The target is an ABM domain-containing protein from Nocardioides.

Target sequence: MPTRESEGGHPAQQDRGRTTVTTLLISLDLDPDRADEVVRLLRLEMAPWMRQQPGFVSSHWFLAEDRQHCTITVEFESEPEAAEVARATLALPSNPARSWNVGRVDTVADLDFAPRPGLRLER

Starting binder sequence: MLKKFIEKLVKKVAKTDNAISFKLKKKDGKGEVYIQLFKNEEGKVRIFLIDEEKGKAWIFPSEDKEIFKLFIKILKEALK

Backbone model:
Amino acid sequence: MPTRESEGGHPAQQDRGRTTVTTLLISLDLDPDRADEVVRLLRLEMAPWMRQQPGFVSSHWFLAEDRQHCTITVEFESEPEAAEVARATLALPSNPARSWNVGRVDTVADLDFAPRPGLRLER
Amino acid sequence: MLKKFIEKLVKKVAKTDNAISFKLKKKDGKGEVYIQLFKNEEGKVRIFLIDEEKGKAWIFPSEDKEIFKLFIKILKEALK
């Protein structure tokens, strides 16, 4: 019986366990009068540093409307890789040249409240 | 020499998009110093230094000669 697939290969089942990402949630406390300076430093220094870490997948950077908090999510391929970045990030508050404080760093889970494919969005 | 070793790493990182990280053991055997060199968004190499045992961290701009000398001094003191 001839096979109907499948060059492209469908290694999806083999990739599932290995595509689980670990997400860090980083909260920074800012002086709102210096938020522009902080955003500049995040763009120039912290973001490229994050992108160069082993296992980096993606990051998202949010500035609160009151300009007093920055929330960052960073995804890594593995928990040990995320833990190294968490440790390094927590060490940054000892740098007196910075104008922010790291409030917290957490490993977080995506609770995935998206609806199933057979369901329409709730309303 | 420690200074020349770090200078070679700075040049290497400046040529690539890859950070370099490593740990050095303190002479008293009581921990490690973590060092990472990375290229920032402007292509300048930064040096991240962490002494976890003492709870201290620094980021140094490698291109400023006086600050690089300060980094080397701080690193040597941290390794003592």

None of these binders was made or assayed, and all structures and binding effects are computed predictions.

## Mutant 1: D17Y and F48W

Binder D17, in a loop, grazed target Q52, while F48 on strand 3 lay against target W49, A88 and L92. With both mutated, predicted binding was sharply reduced, and no reliable complex emerged. Tryptophan may have been too large for that hydrophobic site, though D17Y could share the blame.

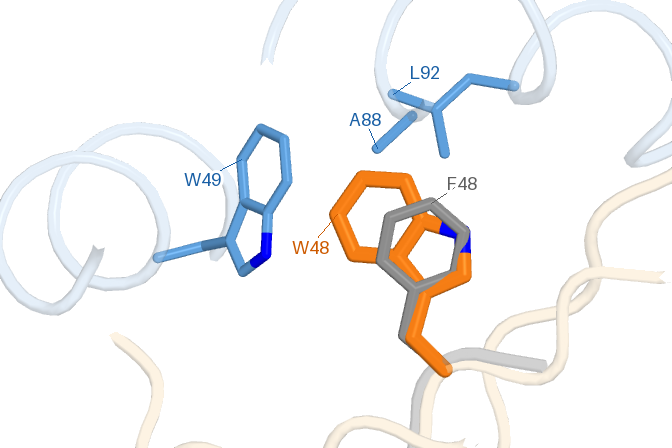
F48W laid onto the parent's pose by target W49, A88 and L92, with the old side chain gray, the new one orange and target residues blue. Each close-up shows one of several predicted models, with close polar atoms joined by dashes; only those that persist from model to model count as bonds in the text.

## Mutant 2: L49M and I59M

Binder L49 on strand 3 had no lasting target contact, and I59 on strand 4 touched target L92. The double methionine mutant was a better predicted binder and became the parent sequence. M49 still made no stable contact and M59 only brushed target M46, so the contacts did not explain the gain.

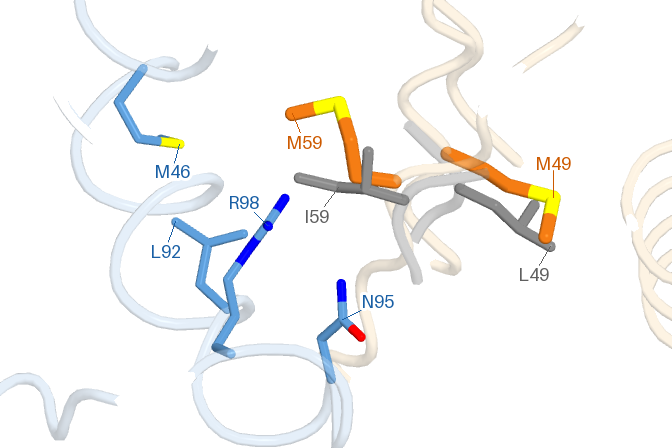
I59M and L49M, with target M46, L92, N95 and R98.

## Mutant 3: F38L and E42D

Binder F38 on strand 2 rested against target W49 and Q52, and loop residue E42 touched target L44. Predicted affinity fell steeply, leaving the binder's placement uncertain. Both side chains had shrunk, and leucine perhaps could not replace a flat ring beside the target's tryptophan.

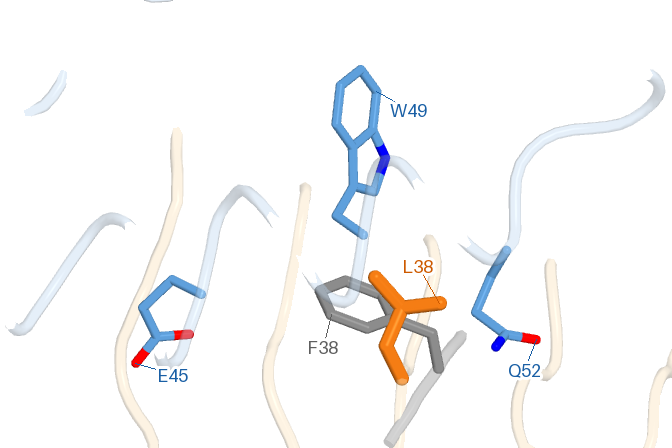
F38L, with target E45, W49 and Q52.

## Mutant 4: E41I

Binder loop residue E41 formed a salt bridge with target R51, lay against target L44 and P48, and shared a backbone hydrogen bond with L44. The mutant came out far behind in the prediction, without a dependable binding mode. Isoleucine cannot pair with arginine, so the missing negative charge was a likely cause.

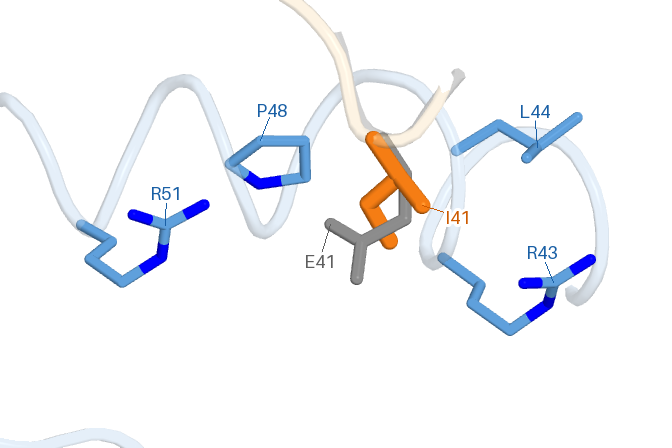
E41I, with target R43, L44, P48 and R51.

## Mutant 5: F38H

This mutation changed only the binder ring that met target W49 and Q52. It gave a much poorer predicted binder with no clear placement. Histidine is aromatic but smaller and more polar than phenylalanine, which suggested that the site needed a broad hydrophobic face.

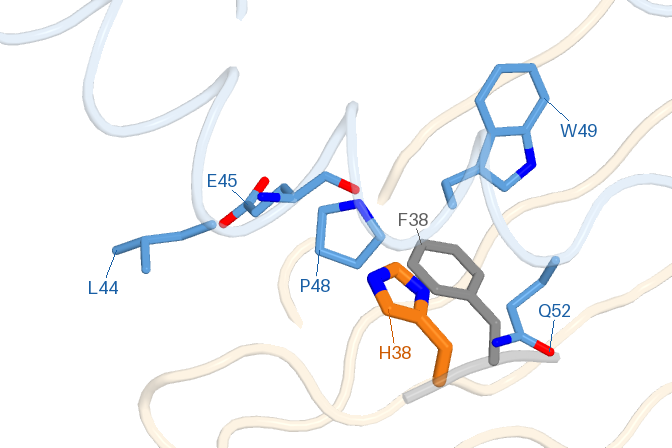
F38H, with target P48, W49 and Q52.

## Mutant 6: E42W and K56R

Binder E42 sat against target L44, and K56 on strand 4 made only glancing contact with target A91. Predicted binding was greatly reduced, and the complex could not be modelled with confidence. Putting tryptophan beside E41 was the more drastic change and may have disturbed that loop, but neither mutation was tried alone.

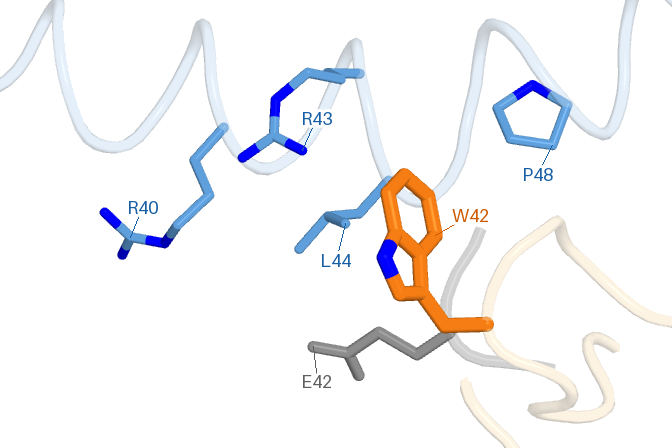
E42W, with target R40, R43, L44 and P48.

## Mutant 7: E41S and R46Y

Binder E41 paired with target R51, and binder R46 on strand 3 lay along target E45 in another salt bridge. Predicted affinity fell a long way, with no trustworthy docked structure. Both replacements were neutral, so the mutant probably suffered from losing its charge match to this target helix.

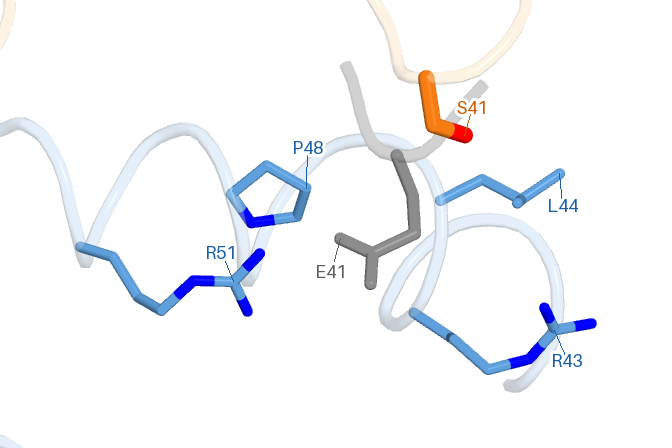
E41S laid onto the parent's pose, with target L44, P48 and R51.

## Mutant 8: Q36Y and M59Y

Binder Q36 on strand 2 hydrogen-bonded to target W49 and Q53, whereas M59 just reached target M46. The pair came out far behind in the prediction and found no convincing position. Tyrosine was unlikely to reproduce the glutamine's hydrogen bonds, and either new ring could have crowded the interface.

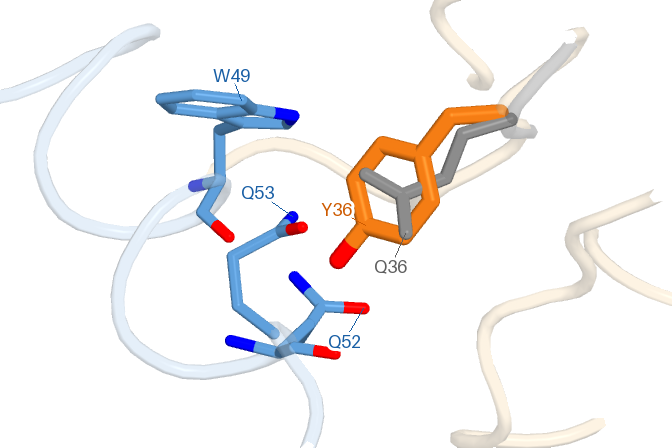
Q36Y laid onto the parent's pose, with target W49, Q52 and Q53.

## Mutant 9: E41Y and I50L

Binder E41 bridged to target R51 beside L44 and P48, and I50 on strand 3 skimmed target A88. This was a poorer predicted binder. Y41 kept the backbone bond to target L44 and leaned on target R43 and P48, while L50 grazed target A91. The ring's packing apparently did not make up for the lost salt bridge, although I50L may have contributed.

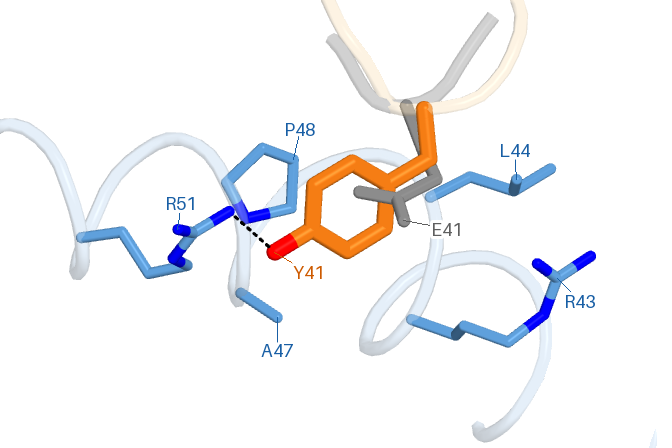
E41Y, with target R43, L44, P48 and R51.

## Mutant 10: F38Y and A57Y

Binder F38 contacted target W49 and Q52, and A57 on strand 4 nestled against target A91 and L92. Predicted binding was essentially unchanged, and the parent sequence was retained. Y38 stayed against target W49 and gained a hydrogen bond to target E45, while Y57 met target L92 and P93. Binder K23 also came near target R87, a like-charge approach that may have offset any gain. Keeping a six-membered ring at binder position 38 seemed acceptable.

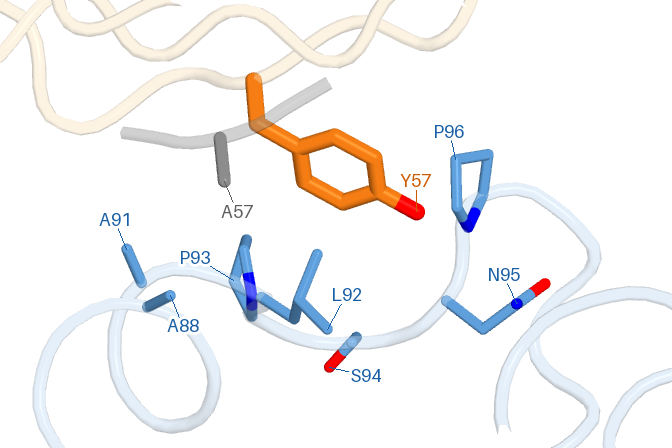
A57Y, with target A91, L92 and P93.

## Mutant 11: E41K and F48Y

Binder E41 was the partner of target R51, and binder F48 sat among target W49, A88 and L92. Predicted affinity fell heavily, and no well-defined complex formed. Lysine would have faced a like charge, and tyrosine would have brought a hydroxyl into hydrophobic surroundings. Either might have been enough.

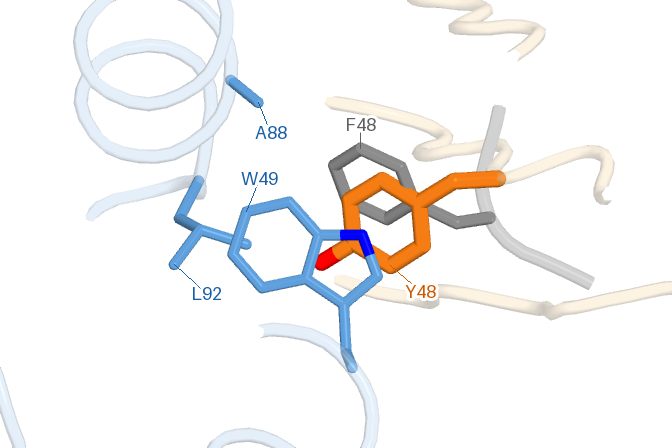
F48Y, with target W49, A88 and L92.

## Mutant 12: N40L and A57V

Binder N40 on strand 2 lay against target E45 and hydrogen-bonded to it, while A57 touched target A91 and L92. The result was a far poorer predicted binder whose position was unresolved. Leucine's side chain cannot donate a hydrogen bond, making N40L the likelier culprit. Binder position 57 had accepted tyrosine, though valine's branching might have fitted less well.

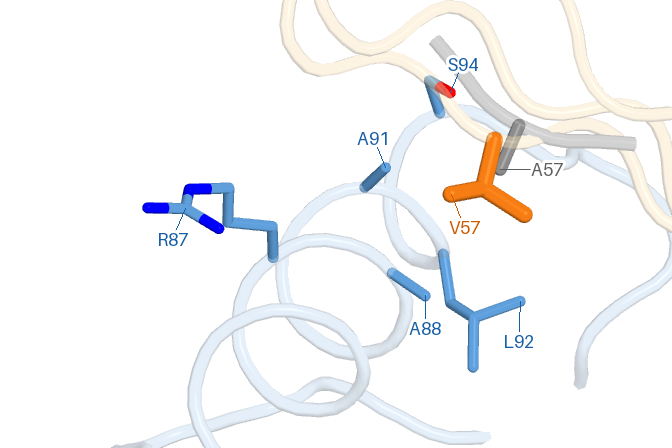
A57V laid onto the parent's pose, with target A88, A91 and L92.

## Mutant 13: A19P and G55E

Binder loop residue A19 touched target Q52, and G55 on strand 4 lightly met target A91. Predicted binding was greatly improved, and both mutations entered the parent sequence. P19 and E55 made much the same contacts as before, which left the gain unexplained. Proline may have stiffened the loop, or glutamate may have complemented nearby target R87.

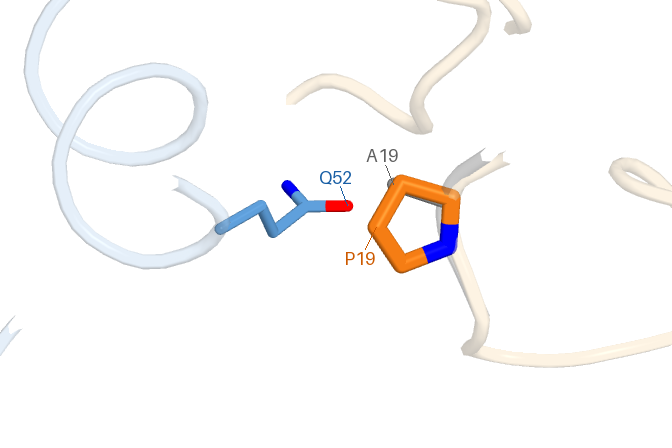
A19P, with target Q52.

## Mutant 14: E41M and K56W

Binder E41 still held target L44 and R51, and K56 was only just in contact with target A91. The mutant came out far behind in the prediction. M41 preserved the backbone bond and lay against target R43, L44 and P48, while W56 remained marginal. Binder F38 gained contact with target P48, and binder I50 with target A88. The extra packing again seemed a poor trade for the salt bridge, although K56W could also have hurt.

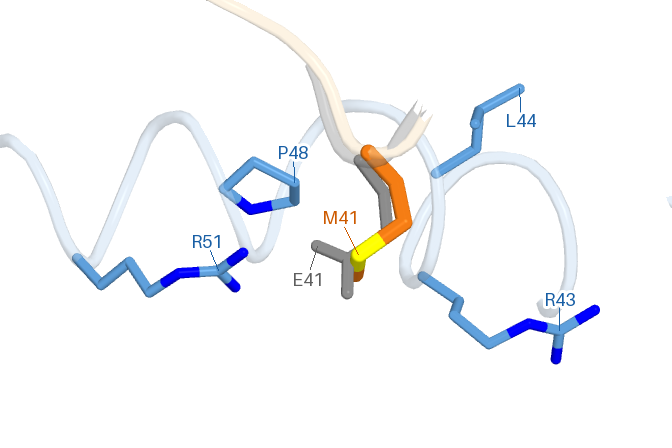
E41M, with target R43, L44, P48 and R51.

## Mutant 15: F38Q and E52Q

Binder F38 covered target W49 and Q52, and binder loop residue E52 formed a salt bridge with target R87. Predicted affinity fell sharply, with no credible bound arrangement. A ring and a charge were lost together, but the earlier histidine result suggested that losing the ring could have sufficed.

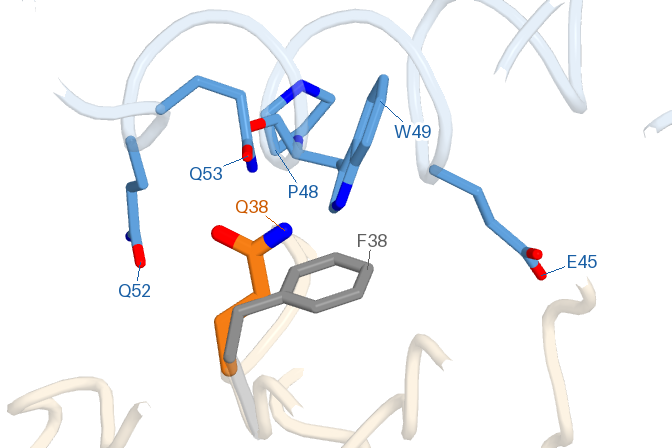
F38Q, with target P48, W49 and Q52.

## Mutant 16: I50M

In the parent sequence, binder I50 now rested on target A91. The methionine version was a better predicted binder and was carried forward. M50 spread across target R87, A88 and A91. Its longer, unbranched chain probably followed this helix surface more closely than a branched one could.

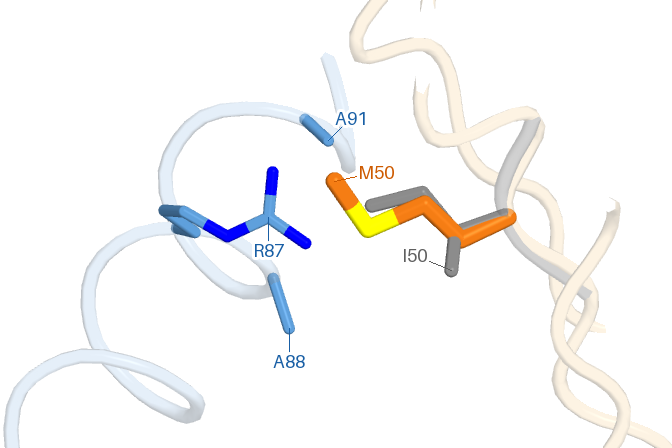
I50M, with target R87, A88 and A91.

## Mutant 17: E52K and L70E

Binder E52 paired with target R87, whereas L70 in helix 2 had no persistent target contact. Predicted binding stayed about level, and neither mutation was kept. K52 formed a salt bridge with target E84 instead, and E70 did not engage the target. With both charges available on the target here, one ion pair may simply have replaced another.

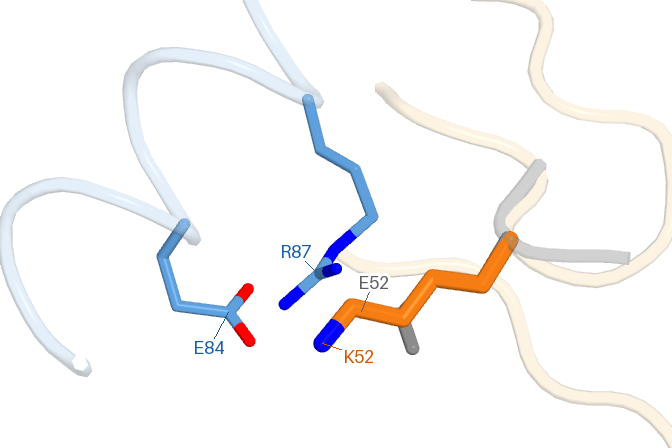
E52K, with target E84 and R87.

## Mutant 18: L70E

Binder L70, which lay outside the interface, was mutated alone. Predicted binding was about the same, so the parent sequence stood. E70 likewise made no regular target contact, suggesting that the preceding charge reversal at binder position 52 had also been roughly neutral.

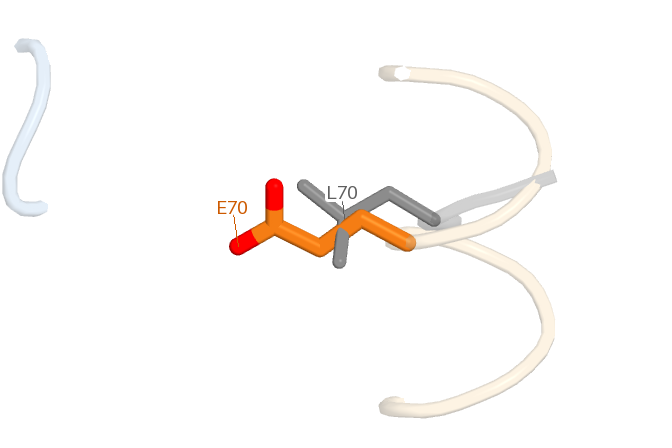
L70E, with no target residue close enough to be drawn.

## What the predictions favored

The best design was mutant 16, which combined A19P, L49M, I50M, G55E and I59M and was a far better predicted binder than the start.

Final binder sequence: MLKKFIEKLVKKVAKTDNPISFKLKKKDGKGEVYIQLFKNEEGKVRIFMMDEEKEKAWMFPSEDKEIFKLFIKILKEALK

Its interface was confidently modelled. Binder E55 now formed a salt bridge with target R87, binder M59 lay against target W49, and binder A57 shared a backbone hydrogen bond with target A91.

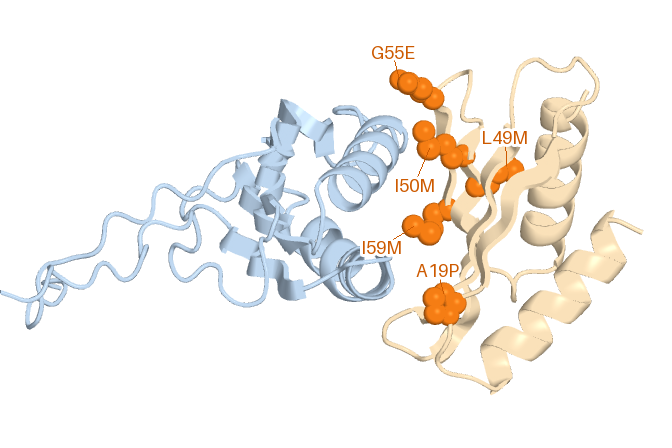
The final complex, with the target pale blue, the binder pale orange and the side chains that differ from the start as orange spheres.

The predictions favored large hydrophobic rings around target W49, supplied by binder F38 and F48. Tyrosine was tolerated at binder position 38, but mutants with leucine, histidine or glutamine there fared badly, as did both double mutants that replaced F48. Flexible methionine at binder position 50 suited target R87, A88 and A91.

They also favored glutamate at binder position 41, facing target R51, since every mutant that replaced it lost ground, even with added packing. Binder N40 and R46 gave target E45 a hydrogen-bond donor and a positive charge, binder Q36 bonded to target W49 and Q53, and binder E42 touched target L44. These four were changed only in double mutants, so the case for keeping them was less direct. Backbone bonds from binder K39 and E41 to target Q52 and L44 completed this region.

Binder P19 with E55, and M49 with M59, were favored as pairs, while binder positions 52 and 70 were permissive. The changes to avoid, by these predictions, were a smaller side chain at binder position 38 and the loss of charged or polar partners for target E45 and R51.